# Editing a minibinder against a Pseudomonas integrase family protein

How can one small protein hold a surface that is greasy in one place and charged in another? This site on a Pseudomonas integrase family protein combines a helix rich in hydrophobic side chains with strands bearing arginines. Covering the first displaces water, while approaching the second means accommodating charge.

The structures and binding changes described here are predictions, not measurements.

Target: MALSDTTVRQVRITGNDYTVGDTDGLALNVTARGGKNWRFRYYWAGVQKRMSLGSYRQISLKEARARRDEARALVAQGINPYEHHKQQRGWNITRLQTSMWSHFPNFP

Starting binder: SLSPMEQLMVLYRQIMKNVDKLDFLPLQGMMESKEAQDFMARQDKLGKAGDLEGMVKAMKKFLKFVKKVVEASKDFVDIQ

Computed backbone of the complex, before any changes:
């Protein structure tokens, strides 16, 4: 059954980690201490994988569904969405390093 | 006291130490923020002008921003 914004706002803190499912691999993970984190489950090379899509504090249900759909599209293209994000991380680190030192010889 | 170039190297190391604490989603969000984009554009302009003192000031401000992002993201747990 699909989540609603009301359900997400009203989840209980139980002292245990648990998950409340939406559709198409999206779920809300609720930690023992009440943290709410979006997770996406997908199948890759015969193995079930899970990845984080962000915290509920920053990412609404609508935004989590959009990120789920983007990750699903990557899977459909034969691209591992977790590895894709790792590559994006490396690119962003390089962009930042370059912005700090691009005008100085001998900077690492 | 440290020269501007020495300060830049210290600040660079401090910024990257904090950036290394961010997983891919929080880092992506930070890089898309106005604060990070403004910082990168300003560092490019100041670097072209040779304004080392301006670059130090901008890096100090950016370090404070990165530390706030790290604090805001500490409940994020990445799995795979």
């Amino acid at each position: 059954m699909a989540l609603s914004d009301t359900t997400v706002r009203q989840v209980r803190i139980t002292g245990n980690d648990y998950t409340v499912g939406d559709t198409d691999g999206l779920a809300l993970n609720v930690t023992a201490r009440g943290g709410k984190n979006w997770r996406f489950r997908y199948y890759w090379a015969g193995v079930q994988k899970r990845m984080s899509l962000g915290s509920y504090r920053q990412i609404s249900l609508k935004e989590a569904r959009a990120r789920r759909d983007e990750a699903r599209a990557l899977v459909a293209q034969g691209i591992n969405p977790y590895e894709h994000h790792k590559q994006q991380r490396g690119w962003n680190i390089t962009r930042l390093q370059t912005s700090m030192w691009s005008h100085f010889p001998n900077f690492p | 006291s440290l020269s501007p170039m020495e300060q830049l190297m210290v600040l660079y190391r401090q910024i990257m130490k904090n950036v290394d604490k961010l997983d891919f989603l929080p880092l992506q969000g930070m890089m898309e923020s106005k604060e990070a984009q403004d910082f990168m554009a300003r560092q490019d302009k100041l670097g072209k002008a040779g304004d080392l003192e301006g670059m130090v000031k901008a890096m100090k401000k950016f370090l404070k921003f990165v530390k706030k992002v790290v604090e805001a993201s500490k409940d994020f747990v990445d799995i795979q």

The binder has 80 residues, forming four helices and a tail. Each mutant is compared with the working design, the best so far. Edited residues always belong to the binder.

## Leu25Tyr + Gln28Glu

In helix 2, Leu25 rests against target Leu53, while Gln28 grazes target Gln88 and Asn92. Does this pair make a better binder?

Result: Yes, a much better one is predicted, and it becomes the working design. Tyr25 keeps Leu53 and also reaches target Arg67 and His85, whereas Glu28 only brushes Asn92. The ring's longer reach is a plausible cause, though neither edit is tested alone.

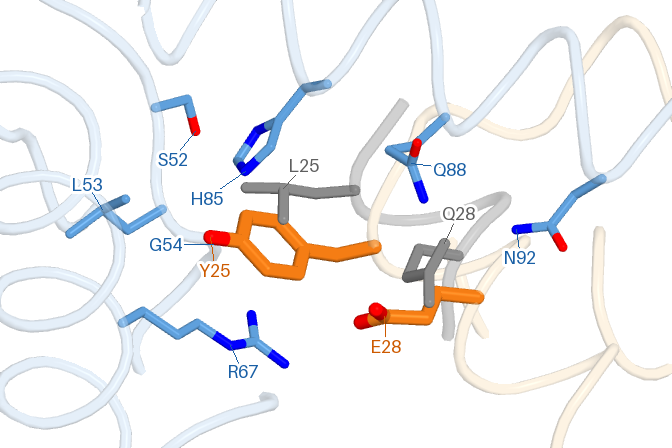
Leu25Tyr + Gln28Glu near target Leu53, Arg67, His85 and Asn92, with old side chains gray, new ones orange and target residues blue. In every panel, a dashed line is a polar contact in that particular model; the text goes by what most predictions agree on, which may be fewer bonds.

## Tyr12Phe + Tyr25Phe

Tyr12, in helix 1, hydrogen-bonds to target Gln97 and lies against Met100, Trp101 and Phe107. Tyr25 meets target Leu53, Arg67 and His85. What does removing both hydroxyls do to the interaction?

Result: Nothing notable; predicted binding holds, and the working design stays. Phe12 loses the hydrogen bond and Phe107, while Phe25 keeps its neighbors. Neither hydroxyl seems essential here.

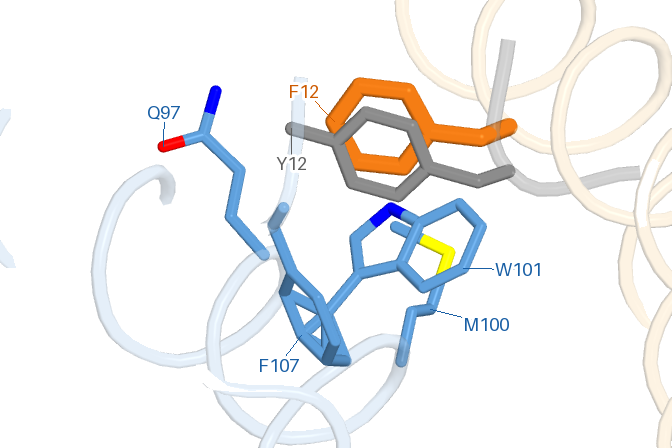
Tyr12Phe beside target Gln97, Met100, Trp101 and Phe107.

## Glu28Gln + Met31Glu

Glu28 skims target Asn92. Met31, also in helix 2, nestles against target Asn92, Arg95 and Leu96. Is this mutant worth synthesizing for tighter binding?

Result: No, it is expected to bind far worse. Gln28 finds no lasting partner. Glu31 forms a salt bridge with Arg95 but leaves Leu96, and the binder shifts. The new charge pair may be poor compensation for lost hydrophobic cover.

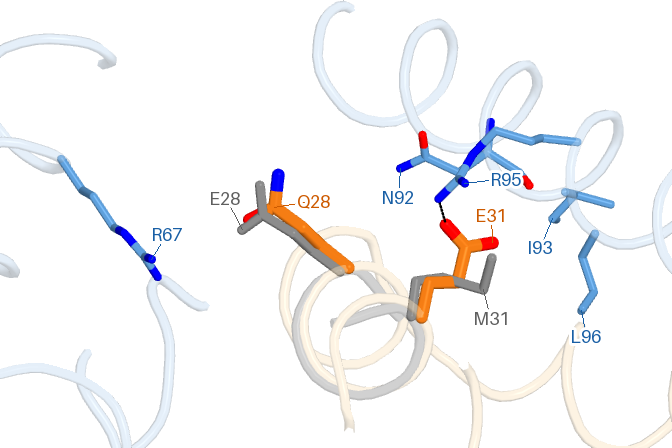
Met31Glu + Glu28Gln near target Asn92, Arg95 and Leu96, with the old binder overlaid on the new pose.

## Tyr12Asp + Val77Pro

Tyr12 spans target Gln97, Met100, Trp101 and Phe107. Val77, in the tail, has no steady partner in the working design. Does binding rise?

Result: Yes, predicted binding rises, and both edits carry forward. Asp12 hydrogen-bonds to Gln97 and Trp101, while Pro77 lightly touches target Thr19 and Arg50. The binder repositions, and its Asp20 pairs with target Arg89. Aspartate may suit the polar edges of these side chains, and proline may steady the tail.

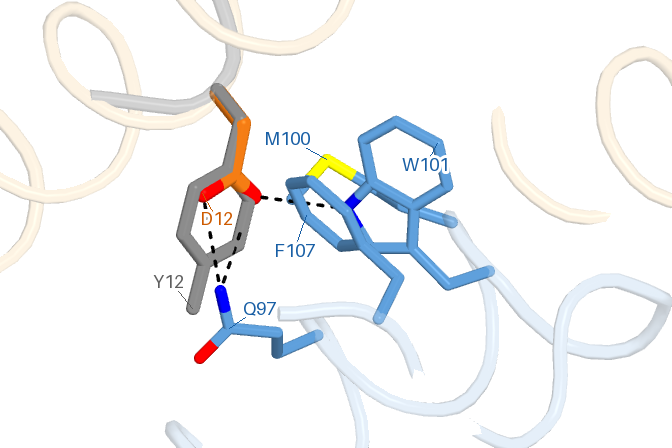
Tyr12Asp near target Gln97 and Trp101, with the old binder overlaid on the new pose.

## Glu35Ile + Lys48Met + Ser73Thr

In helix 3, Glu35 forms a salt bridge with target Arg57, and Lys48 leans on target His103. Ser73, in helix 4, grazes target Asn37. Do these edits make a better binder?

Result: Yes, the prediction improves, and this becomes the working design. Ile35 gives up the salt bridge, Met48 keeps His103, and Thr73 sits more fully against Asn37. Binder Tyr25 also gains a hydrogen bond to target His85. Threonine's extra methyl may help, but the credit cannot be divided.

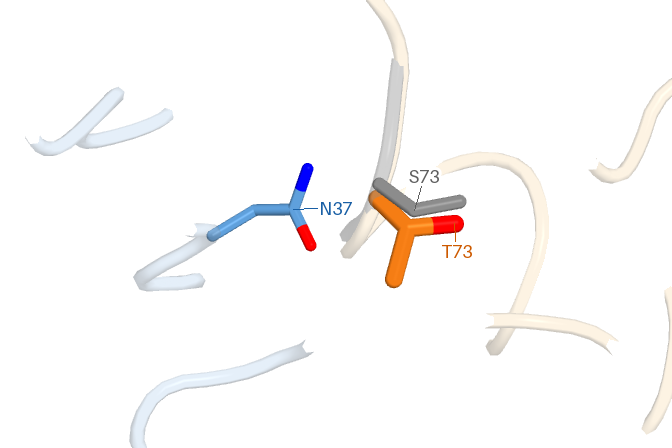
Ser73Thr beside target Asn37.

## Met9Leu + Lys74Tyr

Met9, in helix 1, touches target Phe107. At the start of the tail, Lys74 pairs with target Asp17 and lies against Thr31. What happens to the interaction?

Result: It loosens greatly in the prediction. Leu9 keeps Phe107 and adds target Trp101, but Tyr74 has no steady contact and the pose shifts. Losing the positive charge opposite Asp17 is the likelier culprit.

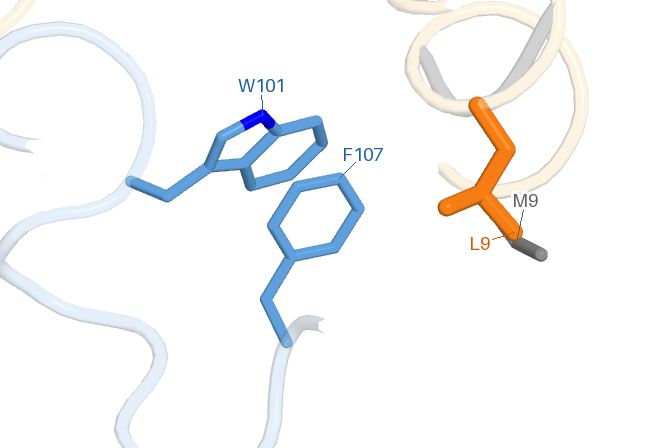
Met9Leu near target Trp101 and Phe107, with the old binder overlaid on the new pose.

## Phe24Pro + Gln43Phe + Pro77Asp

Phe24, in helix 2, covers target His85, Gln88 and Arg89. Gln43, in helix 3, meets target Met100, and Pro77 brushes target Thr19 and Arg50. Is this mutant worth making?

Result: No, much weaker binding is predicted. Pro24 trades Gln88 for target Tyr82, Phe43 stays on Met100, and Asp77 only skims Arg50. Binder Ile15 and Phe39 lose contacts with the target helix. Losing the broad ring at 24 or the rigidity at 77 could contribute.

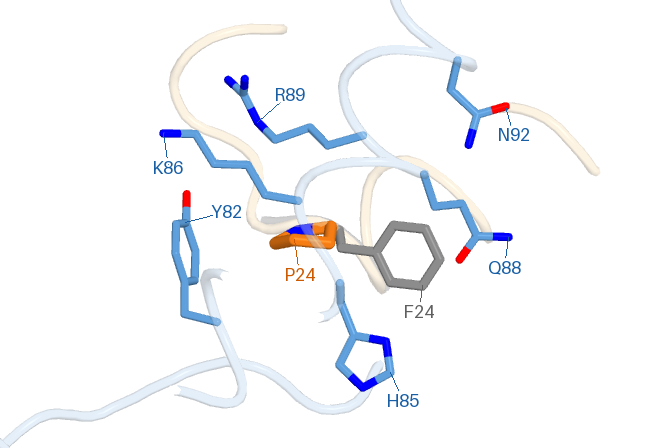
Phe24Pro near target Tyr82, His85, Gln88 and Arg89.

## Asp75Ser + Pro77Asp

In the tail, Asp75 forms a salt bridge with target Arg50, which Pro77 also grazes. Does binding rise?

Result: No, computed binding falls sharply. Ser75 turns to target Thr31, Asp77 hardly reaches target Arg39, and binder Lys74 loses its bridge to target Asp17. The tail's net charge is unchanged, suggesting that charge placement or backbone shape matters.

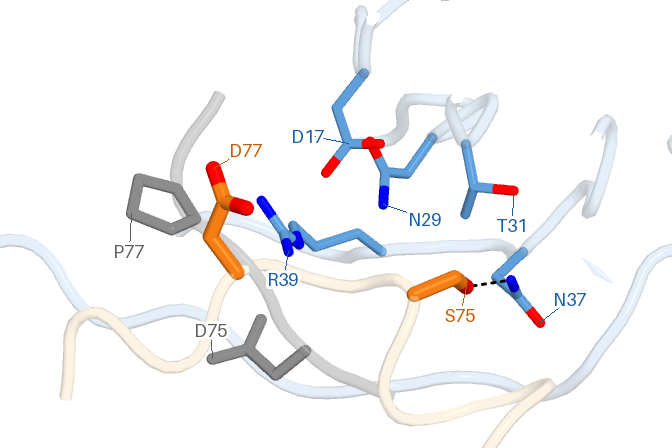
Asp75Ser + Pro77Asp near target Asp17, Thr31 and Arg39, with the old binder overlaid on the new pose.

## Phe39Trp + Glu71Leu

Phe39, in helix 3, sits against target Leu96 and Met100. Glu71, in helix 4, just reaches target Thr31. Does this pair make a better binder?

Result: No, a far worse one is predicted. Trp39 retains only Met100, Leu71 remains marginal, and binder Asp20 loses target Arg89. Tryptophan may be too bulky to fit as phenylalanine does.

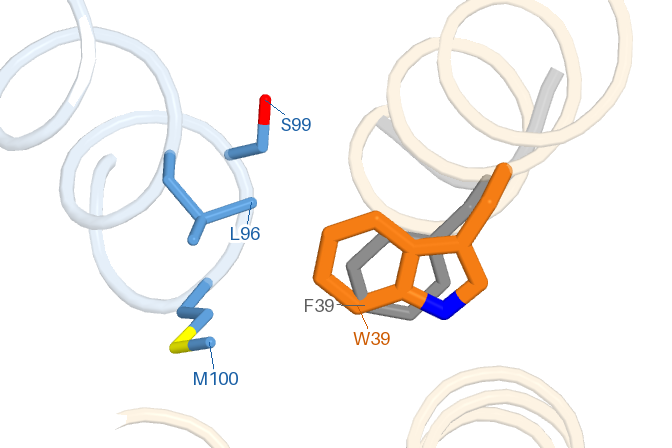
Phe39Trp near target Leu96, Ser99 and Met100.

## Asp44Glu + Phe76Asp

Asp44, in helix 3, hydrogen-bonds to target Ser102 and His103. Phe76, in the tail, lies across target Asp17, Tyr18 and Asn29. What do these edits do to the interaction?

Result: The modelled interaction loosens markedly. Glu44 keeps only a backbone-mediated bond with His103, and Asp76 merely brushes Asn29 and target Arg39 and Arg50. The longer acid may overshoot its partners, while aspartate cannot replace a ring's surface.

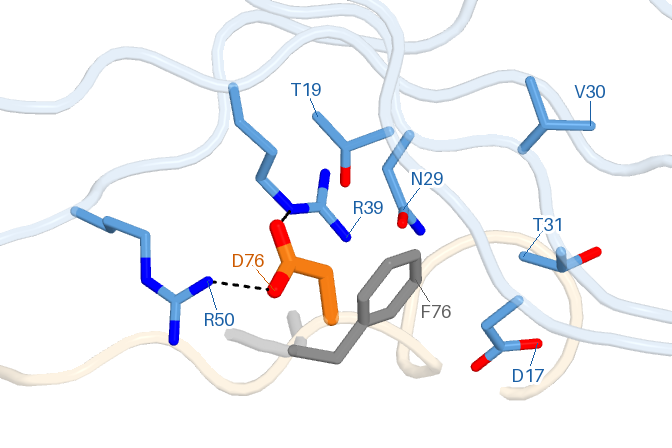
Phe76Asp near target Asp17, Asn29, Arg39 and Arg50.

## Asp12Tyr + Thr73Ser

Asp12 hydrogen-bonds to target Gln97 and Trp101, and Thr73 rests on target Asn37. Is restoring both starting residues worthwhile for tighter binding?

Result: No, predicted binding is weaker. Tyr12 regains target Met100 but loses the Trp101 hydrogen bond, and Ser73 scarcely meets Asn37. This fits a benefit from Asp12, Thr73 or both, without separating them.

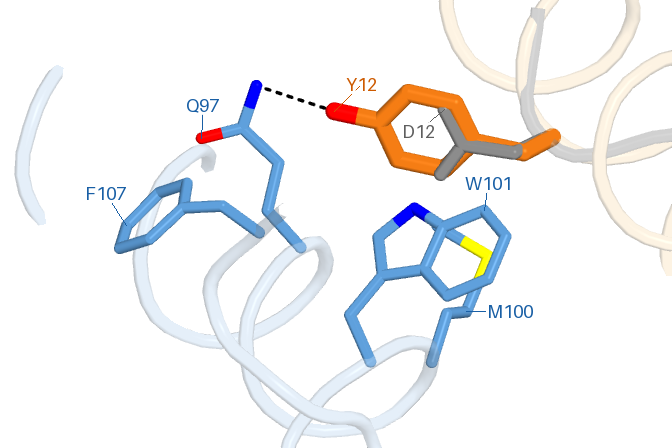
Asp12Tyr beside target Gln97, Met100, Trp101 and Phe107.

## Phe62Trp + Lys74Tyr

Phe62, in helix 4, contacts target Leu96, while Lys74 engages target Asp17 and Thr31. Does binding rise?

Result: No, it is predicted to fall steeply. Trp62 keeps Leu96, but Tyr74 only grazes target Gln58 and the binder moves. Both mutants with Tyr74 lose the Asp17 salt bridge and fare badly, which points toward the lysine, although tryptophan's bulk could also cost something.

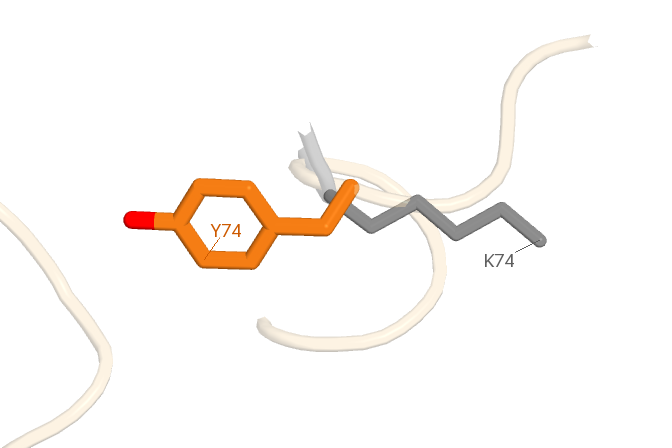
Lys74Tyr with the old binder overlaid on the new pose and no target residue close enough to draw.

## Asp23Val + Met55Tyr + Asp78Glu

Asp23, in the loop before helix 2, hydrogen-bonds to the backbone of target Ser52. Met55, in helix 4, touches target Phe104. Asp78, in the tail, forms salt bridges with target Arg39 and Arg41. Do these edits make a better binder?

Result: No, the prediction is much worse. Tyr55 adds a hydrogen bond to the backbone of target Met100, but Val23 cannot replace aspartate's bond, Glu78 has no steady partner, and the pose shifts. Side-chain length may matter as much as charge at 78.

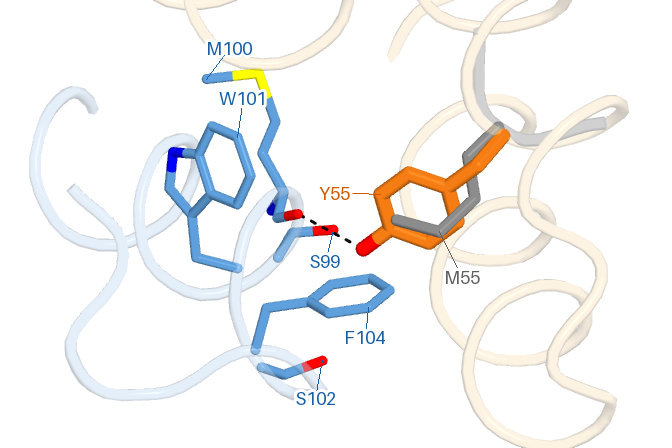
Met55Tyr near target Met100 and Phe104, with the old binder overlaid on the new pose.

## Met48Lys + Thr73Ser + Pro77Val

Met48 touches target His103, Thr73 meets target Asn37, and Pro77 skims target Thr19 and Arg50. What does reverting all three do to the interaction?

Result: It loosens substantially in the model. Lys48 keeps His103, Ser73 leaves Asn37, and Val77 makes a backbone hydrogen bond with target Ser52, which binder Asp23 releases. The tail seems to settle differently, consistent with proline shaping it, though the other reversions may contribute.

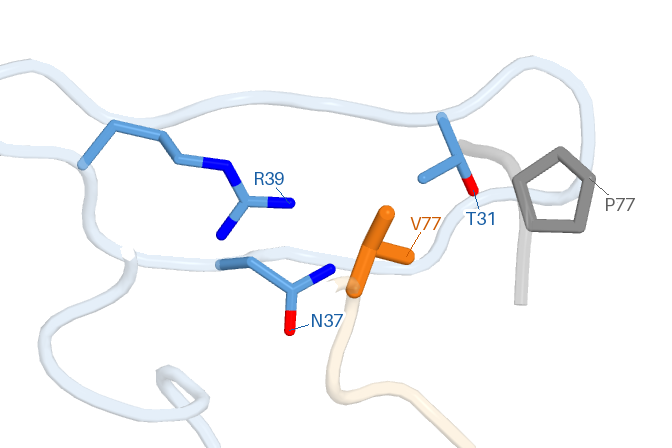
Pro77Val near target Thr31, Asn37 and Arg39, with the old binder overlaid on the new pose.

## Phe24Lys + Phe76Tyr

Phe24 covers target His85, Gln88 and Arg89, while Phe76 covers target Asp17, Tyr18 and Asn29. Is this mutant worth synthesizing?

Result: No, it is expected to bind far worse. Lys24 loses Arg89, perhaps through charge repulsion, and Tyr76 makes no lasting contact. The contacts do not explain why an added hydroxyl would dislodge that ring.

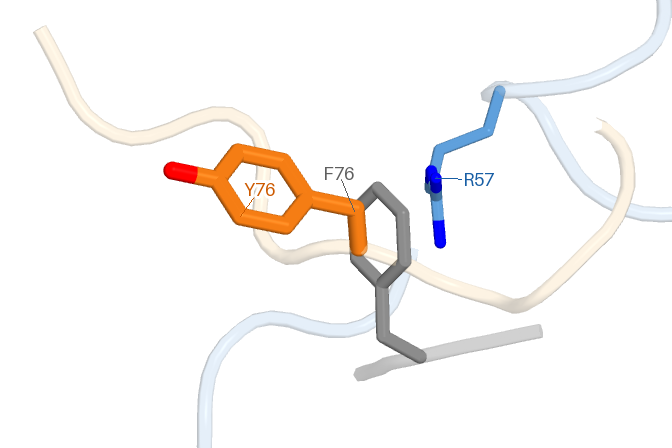
Phe76Tyr near target Arg57, with the old binder overlaid on the new pose.

## Phe24Met + Asp75Tyr

Phe24 lies along target His85, Gln88 and Arg89, and Asp75 pairs with target Arg50. Does binding rise?

Result: No, predicted binding drops a long way. Met24 loses Gln88, and Tyr75 finds no steady partner. Proline, lysine and methionine at 24 each miss part of phenylalanine's footprint, while serine and tyrosine at 75 both forfeit the salt bridge. Either loss could matter.

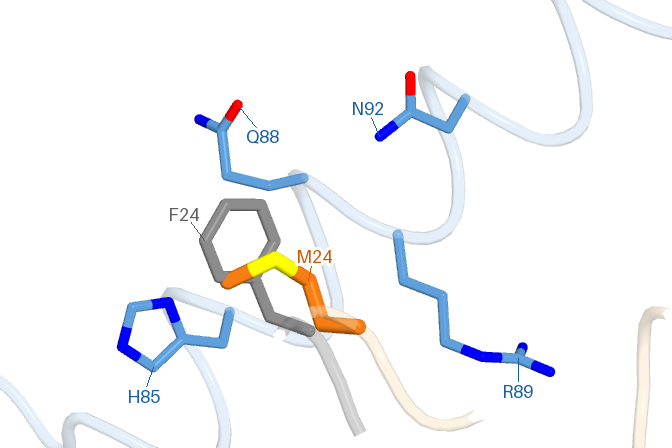
Phe24Met beside target His85, Gln88, Arg89 and Asn92.

## What this target wants

The best design carries Tyr12Asp + Leu25Tyr + Gln28Glu + Glu35Ile + Lys48Met + Ser73Thr + Val77Pro. It is predicted to bind far better than the start, with a confidently modelled interface.

Final binder: SLSPMEQLMVLDRQIMKNVDKLDFYPLEGMMESKIAQDFMARQDKLGMAGDLEGMVKAMKKFLKFVKKVVEATKDFPDIQ

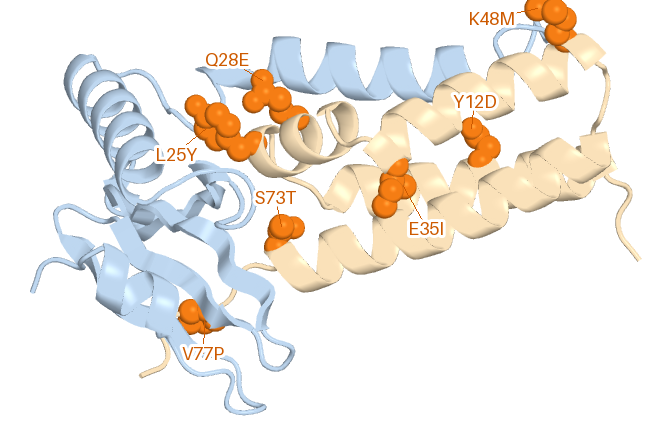
The final complex, with the target pale blue, the binder pale orange and changed side chains as orange spheres.

Because edits came in groups, individual preferences are inferences. The predictions favor hydrophobic cover for target Leu96, Met100, Trp101 and Phe104, supplied by binder residues including Met5, Met31, Phe39, Met55 and Phe62. Short acids at binder positions 12 and 44 hydrogen-bond along that patch's edges.

Near target His85, they favor rings: phenylalanine at 24 and tyrosine or possibly phenylalanine at 25. Nearby, binder Asp20 pairs with target Arg89, and Asp23 holds the backbone of target Ser52.

Along the strands, they favor precisely placed charges: binder Lys74 opposite target Asp17, Asp75 opposite Arg50, and Asp78 opposite Arg39 and Arg41, supported by the binder's Thr73, Phe76 and Pro77. They argue against charge at 31, tryptophan at 39 or 62, longer acids at 44 or 78, and trading the tail's salt bridges for aromatic bulk.